An arginine on a helix, flanked by acidic and aromatic side chains, marks this binding site on a peptidyl-prolyl cis-trans isomerase from Sphingobacterium. A 63-residue minibinder faced the site mainly through three strands and their loops. All structures and binding effects described here were predicted by computation, and none was measured.

The target sequence: MASTKYLKKIKDLAERNLKDGIAFLAENAKRDTVIVTSSGVQYEILKEGSGEIPTAKAKVLCHYKGTLLDGTVFDSSYKRRKPEAFLVRELIRGWQEVLVMMPVGSHWKIYIPSHLAYGFESLTESSGGNCTLIFEMELKAIL

The starting binder: MEIIKYVVLTPDRYIVHLFDNDDEVRAANVARDDDGNLEVDMSSNVSEADAAEIIRLFEEVLQ

The two are predicted to dock like this:
């Protein structure tokens, strides 16, 4: 019953979030340390590892923290104090693209436009969809 | 309490949107443990009683 008002609010926020994400990524791309891929994913290498690079079929072990542009943390393996295992193929497109370029041991900061992430989905009770996401990701191992 | 929707973060992790018993909108991180059982992530934002109710309701949604 009350969900209609909530859903309308979330829809209005999604339009704003999309515009903010586009503006953020345009400015972020100007930074000398940021690499922009052809799909629109951007990344910075905080630490480059020397290990093997996963294939698209790999299972990987990662630590990660995901935030909205305003710094809100929506998911973090660091809060759980345990890295998490993933099948690369099952992850959002932005992660799939990045992981096949990351040597084991790398720590990257990754900027993902919403269409390569969770799209219209709201990641908190109040954010709305179309959020551009920032991840810090450590690739610990290929399993 | 009423589940509004959920987001799949990974095959074993979800964000569940709900109206709590005070009609406030909440989001809860739900994960599958090593035994395959759903648990609400260890967040200070959800009581033990609410976590149990969320799991009960979310299991119905997944079926």
């Amino acid at each position: 019953m009350a969900s209609t008002k909530y859903l309308k609010k979330i829809k209005d926020l999604a339009e704003r979030n999309l515009k903010d994400g586009i503006a953020f990524l345009a400015e972020n791309a100007k930074r000398d340390t940021v690499i922009v891929t052809s799909s629109g994913v951007q990344y910075e290498i905080l630490k480059e590892g020397s290990g093997e690079i996963p294939t698209a079929k790999a299972k990987v072990l990662c630590h990660y923290k995901g935030t909205l542009l305003d710094g809100t943390v929506f998911d973090s393996s660091y809060k759980r104090r345990k890295p998490e295992a993933f099948l690369v193929r099952e992850l959002i497109r932005g992660w799939q693209e990045v992981l096949v370029m990351m040597p084991v041991g790398s720590h990257w900061k990754i900027y993902i436009p919403s269409h390569l992430a969770y799209g219209f989905e709201s990641l908190t009770e109040s954010s709305g969809g179309n959020c551009t996401l920032i991840f810090e990701m450590e690739l610990k191992a290929i399993l | 309490m009423e589940i509004i929707k959920y987001v799949v973060l990974t095959p074993d992790r979800y964000i569940v949107h709900l109206f709590d018993n005070d009609d406030e909108v909440r989001a809860a991180n739900v994960a599958r443990d090593d035994d395959g059982n759903l648990e609400v992530d260890m967040s200070s934002n959800v009581s033990e009683a609410d976590a149990a109710e969320i799991i009960r309701l979310f299991e119905e949604v997944l079926q």

Each step mutated the current lead, the best design up to that point.

Step 1 made T10P in the binder's first strand, where Thr10 rested against the target's Phe86. Consider this mutation, which greatly worsened predicted binding. No reliable bound arrangement emerged, and the starting design remained the lead. Proline lacks an amide hydrogen and restricts the backbone, so it may have distorted this end of the strand.

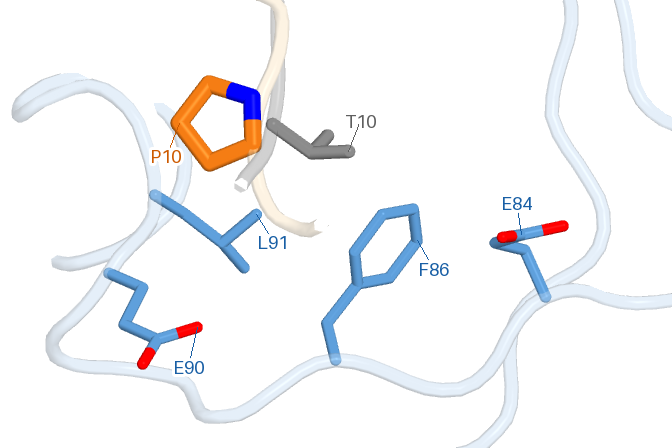
T10P, with the old side chain in gray, the new one in orange, and the target's Glu84, Phe86, Glu90 and Leu91 in blue. These views use one predicted model apiece and draw its polar contacts as dashes; the discussion ignores those that don't recur across predictions.

Step 2 made F19Y+V25P. The binder's Phe19, in the second strand, touched the target's Ala2 and Ser3, while Val25, in the third, touched Tyr6 and Glu125. The F19Y+V25P form was predicted to grip the target far more tightly, and became the current lead. Tyr19 kept the Ala2 contact and Pro25 kept Tyr6. The binder's Ala27 gained a backbone hydrogen bond to Glu125, although its Ile15 left the target's Leu123. A better-seated third strand could explain the gain, but neither mutation was tested alone.

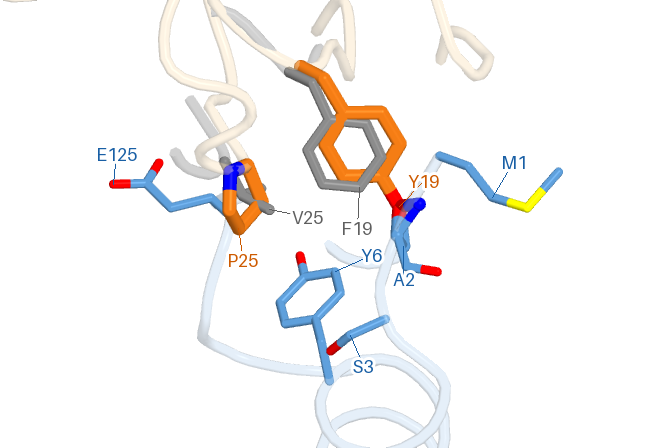
F19Y+V25P beside the target's Ala2, Ser3, Tyr6 and Glu125.

Step 3 made M42P at a binder loop position with no lasting target contact. Probably, M42P left the binder binding more tightly, as modelled, and it was carried forward. Pro42 also stayed clear of the target, but the binder's Asp41 settled against the target's Arg80, and its Asn29 gained a hydrogen bond to the target's Asp75. Proline may have helped indirectly by stiffening the loop that presented Asp41.

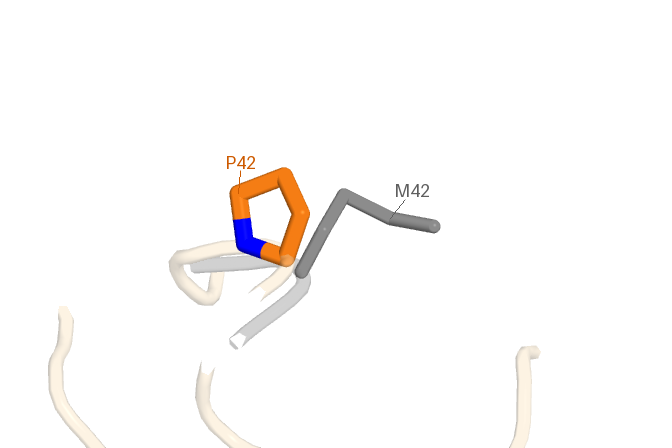
M42P, with no target residue near enough to be drawn.

Step 4 made R13E+Y19L+A27H. In the current lead, Arg13 of the second strand lay against the target's Arg80 and formed a salt bridge with Glu84. The binder's Tyr19 grazed Ser3 and Tyr6, and its Ala27 met Thr124 and Glu125. Consider this combination, which sharply weakened predicted binding and was dropped. The binder could not be placed with confidence. Glutamate may have been repelled by Glu84, and histidine may have crowded the space that alanine fitted.

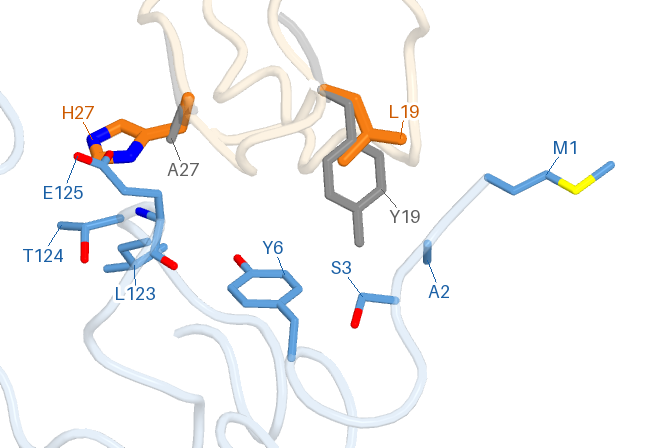
A27H and Y19L laid onto the earlier design's pose, near the target's Ser3, Tyr6, Thr124 and Glu125.

Step 5 made E2Y+K5Y in the first strand. The binder's Glu2 had no regular partner, whereas its Lys5 formed a salt bridge with the target's Glu121. The E2Y+K5Y form was expected to grip far less tightly, and was set aside. Tyr2 only brushed the target's Met1, and Tyr5 its Tyr6, Glu121 and Ser122. Exchanging a charge pair for glancing aromatic contacts was a plausible cost.

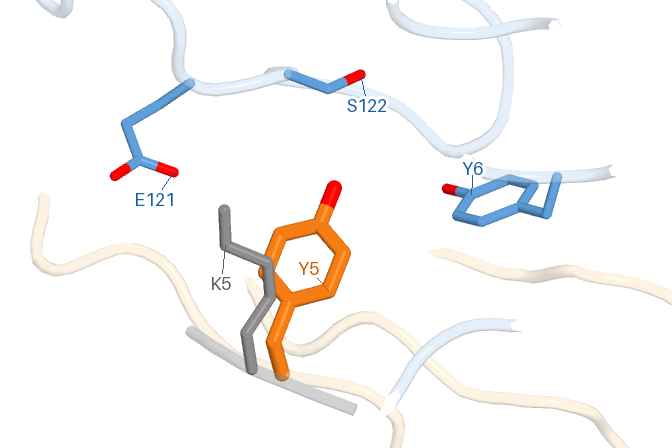
K5Y beside the target's Tyr6, Glu121 and Ser122.

Step 6 made L9D. Leu9, in the binder's first strand, nestled against the target's Phe74, Asp75 and Tyr118, with a backbone hydrogen bond to Tyr118. Probably, L9D left the binder binding far less tightly, according to the prediction, and the lead stood. No dependable complex was found. Aspartate would have brought a water-seeking negative charge beside aromatic rings and another carboxylate, a likely mismatch with both.

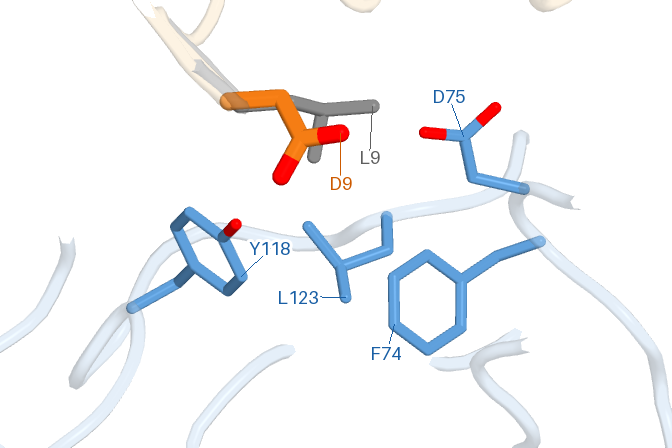
L9D laid onto the earlier design's pose, among the target's Phe74, Asp75, Tyr118 and Leu123.

Step 7 made T10P+H17Y+R26Q. The binder's Thr10 touched the target's Phe86 and Leu91, its second-strand His17 hydrogen-bonded to the Ser122 backbone, and its third-strand Arg26 skimmed Glu125. Consider this set, which made computed binding much worse and was not kept. Its position on the target was uncertain. T10P had already been damaging alone, so the result said little about the other two mutations.

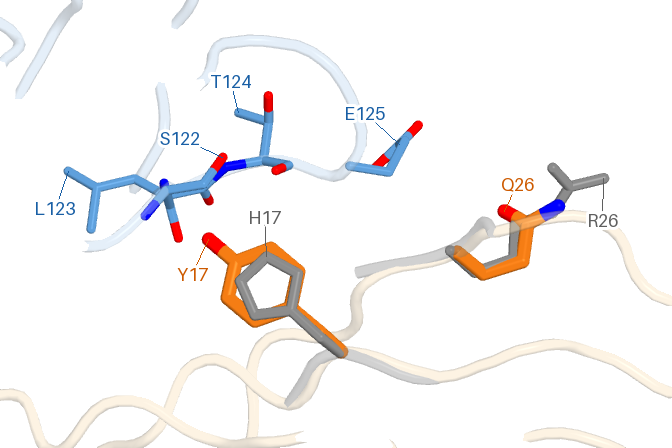
H17Y and R26Q laid onto the earlier design's pose, beside the target's Ser122 through Glu125.

Step 8 made Y19F+A31G+E59P. The binder's Tyr19 scarcely reached the target's Ser3 and Tyr6, while Ala31 in its third strand and Glu59 in its helix had no persistent contacts. This form was predicted to grip more tightly, and became the current lead. The restored Phe19 sat against Ser3 and Tyr6, while Gly31 and Pro59 stayed off the target. The binder's Asn29 gained a hydrogen bond to the backbone of the target's Phe74, which Leu9 no longer touched. A ring without a hydroxyl may have fitted the target helix better, though its share of the gain was not isolated.

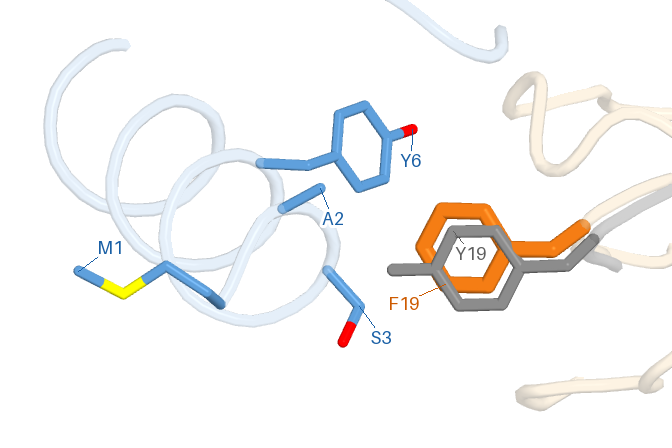
Y19F beside the target's Met1, Ala2, Ser3 and Tyr6.

Step 9 made K5R+T10L+R13Y. The binder's Lys5 and Arg13 paired with the target's Glu121 and Glu84 respectively, and its Thr10 touched Phe86. Probably, these mutations left the modelled binder holding on far less tightly, and they were discarded. No trustworthy placement resulted. Arginine preserved the charge at position 5, but tyrosine could not replace the Glu84 salt bridge, and leucine may have been too bulky beside Phe86.

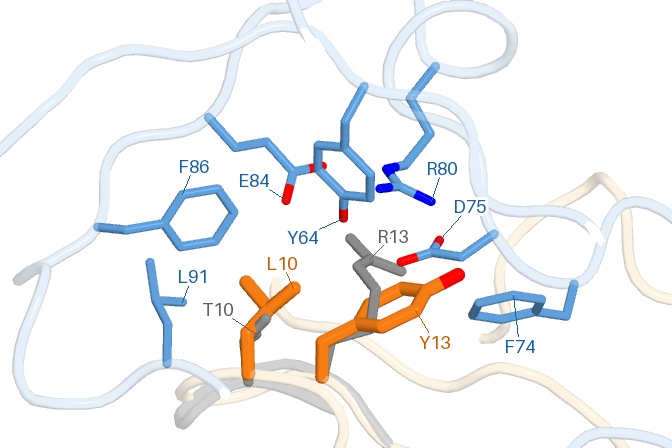
T10L and R13Y laid onto the earlier design's pose, near the target's Arg80, Glu84, Phe86 and Leu91.

Step 10 made R13K alone. The binder's Arg13 bridged to the target's Glu84 and lay against Arg80 despite their like charges. Consider R13K, which tended to worsen predicted binding and left the lead unchanged. Lys13 kept the salt bridge and touched Phe86, but it stayed near the charge of Arg80 without packing against it. The binder's Asn29 also lost its bond to Asp75. Flat guanidinium groups can stack on one another, so arginine's shape may have mattered as well as its charge.

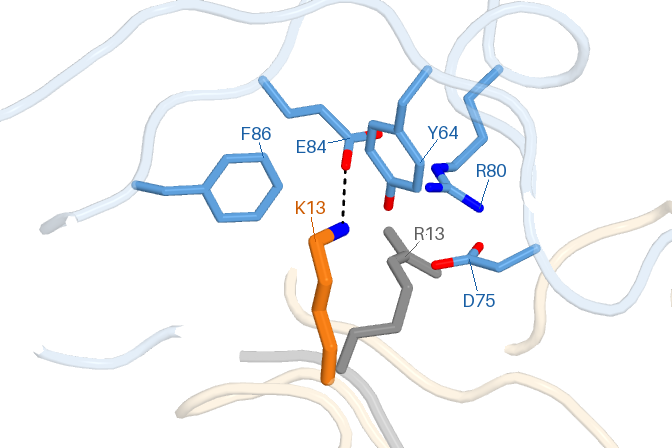
R13K among the target's Asp75, Arg80, Glu84 and Phe86.

Step 11 made K5Y+R13K+F19V, altering the binder residues that met the target's Glu121, its Arg80 and Glu84, and its Ser3 and Tyr6, respectively. This form was computed to grip far less tightly, and was rejected. Tyr5 leaned on the target's Leu7 instead of pairing with Glu121, Lys13 kept the Glu84 bridge, and Val19 made no sustained contact. The drop exceeded that for R13K alone, suggesting an added cost from the lost charge pair, the lost ring or both.

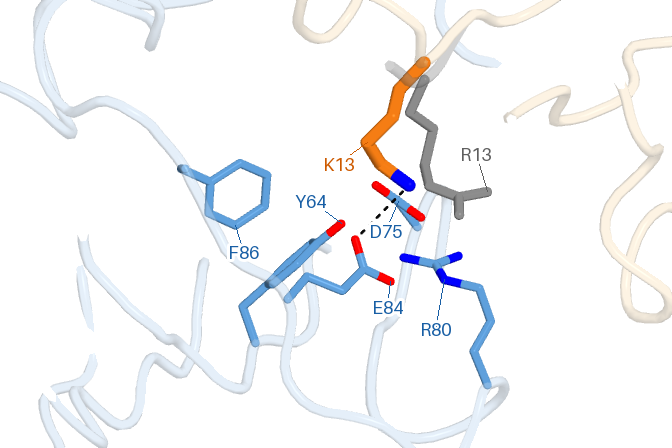
R13K near the target's Tyr64, Asp75, Arg80 and Glu84.

Step 12 made L9V+D41E. The binder's Leu9 contacted the target's Asp75 and Tyr118, and its loop residue Asp41 formed a salt bridge with Arg80. Probably, L9V+D41E left binding far weaker, by prediction, and neither mutation was retained. The bound geometry was unresolved. Both changes preserved chemical class, which suggested that side-chain length or branching mattered at one or both positions.

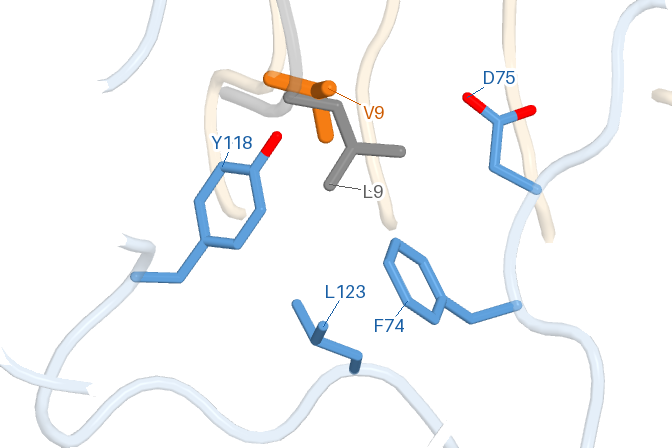
L9V laid onto the earlier design's pose, among the target's Phe74, Asp75, Tyr118 and Leu123.

Step 13 made R13Y+I15L+A51I. In the binder's second strand, Arg13 engaged the target's Arg80 and Glu84, and Ile15 touched Leu123. Ala51, in its helix, had no steady partner. Consider this trio, which severely reduced expected binding and was passed over. No convincing complex emerged. Removing Arg13 was a reasonable suspect, given the result with lysine, but the other mutations could also have contributed.

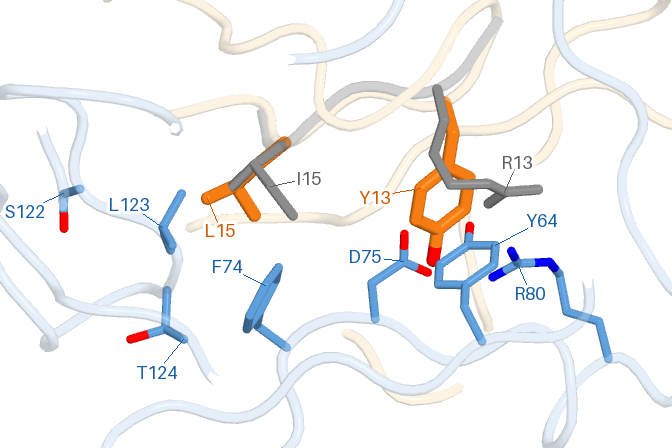
R13Y and I15L near the target's Phe74, Asp75, Arg80 and Leu123.

Step 14 made P11R+H17Y. The binder's loop residue Pro11 rested on the target's Glu90, and its His17 touched and hydrogen-bonded to Ser122. The P11R+H17Y form was predicted to grip far less tightly, so the lead held. Yet Arg11 formed a salt bridge with Glu90, and Tyr17 bonded to the backbones of Ser122 and Leu123, while the binder's Ile15 lost its contact with Leu123. These contacts did not readily explain so large a drop, though removing proline may have loosened the turn.

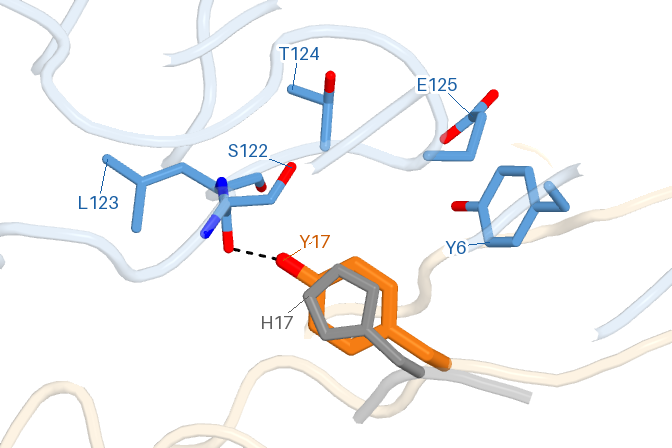
H17Y beside the target's Tyr6, Ser122, Leu123 and Thr124.

Step 15 made A27Q+D41T. The binder's Ala27 fitted against the target's Thr124 and Glu125, with a backbone hydrogen bond to the latter, and its Asp41 paired with Arg80. Probably, A27Q+D41T left the binder far more loosely bound, as computed, and it was not adopted. Gln27 kept only Thr124, Thr41 offered Arg80 a hydrogen bond in place of a salt bridge, and the binder's Ile15 and Phe19 lost Leu123 and Ser3 respectively. Added bulk on the strand, lost charge in the loop or both may have been responsible.

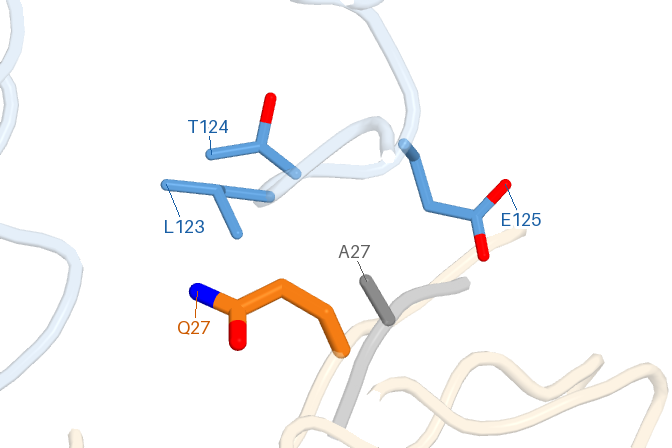
A27Q beside the target's Leu123, Thr124 and Glu125.

Step 16 made V8W+R13K+R26G. The binder's strand residues Val8 and Arg26 lightly touched the target's Tyr118 and Glu125 respectively, while its Arg13 met Arg80 and Glu84. This form was expected to grip far less tightly, and did not displace the lead. It could not be reliably positioned. Beyond the cost of R13K, a bulky tryptophan or a flexible glycine may have disturbed the sheet.

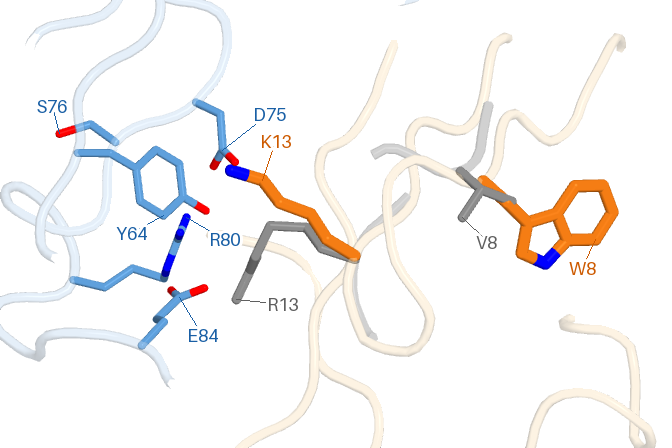
R13K and V8W laid onto the earlier design's pose, near the target's Asp75, Ser76, Arg80 and Glu84.

The best design overall came from step 8 and was predicted to bind far better than the start. It carried V25P+A31G+M42P+E59P, position 19 having returned to phenylalanine.

Its sequence: MEIIKYVVLTPDRYIVHLFDNDDEPRAANVGRDDDGNLEVDPSSNVSEADAAEIIRLFPEVLQ

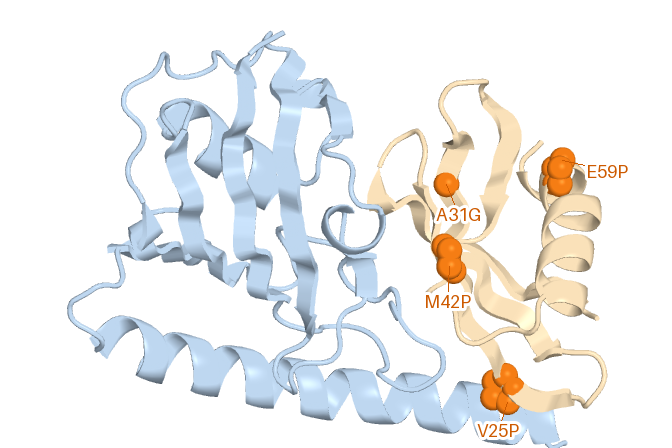
The whole final complex, with the target in pale blue, the binder in pale orange, and side chains that differ from the start as orange spheres.

For this target, the predictions favored matched charges around a closely fitted sheet. The charged binder positions were Lys5 facing the target's Glu121, Asp41 facing Arg80, and Arg13, preferred to lysine, meeting both Glu84 and Arg80. Packing came from the binder's Leu9 against Tyr118 and Asp75, Thr10 against Phe86, Ile15 against Leu123, and Phe19 and Pro25 against Tyr6. Its His17, Asn29 and small Ala27 supplied hydrogen bonds involving backbone groups, and proline was favored at loop position 42 even without a target contact.

The clearest things to avoid in the binder were a negative charge at position 9, proline at 10 and replacement of Arg13. With less certainty, because the mutations came in groups, the predictions also disfavored tyrosine at 5 or 17, an aliphatic side chain at 19, a larger one at 27, and glutamate or threonine in place of Asp41.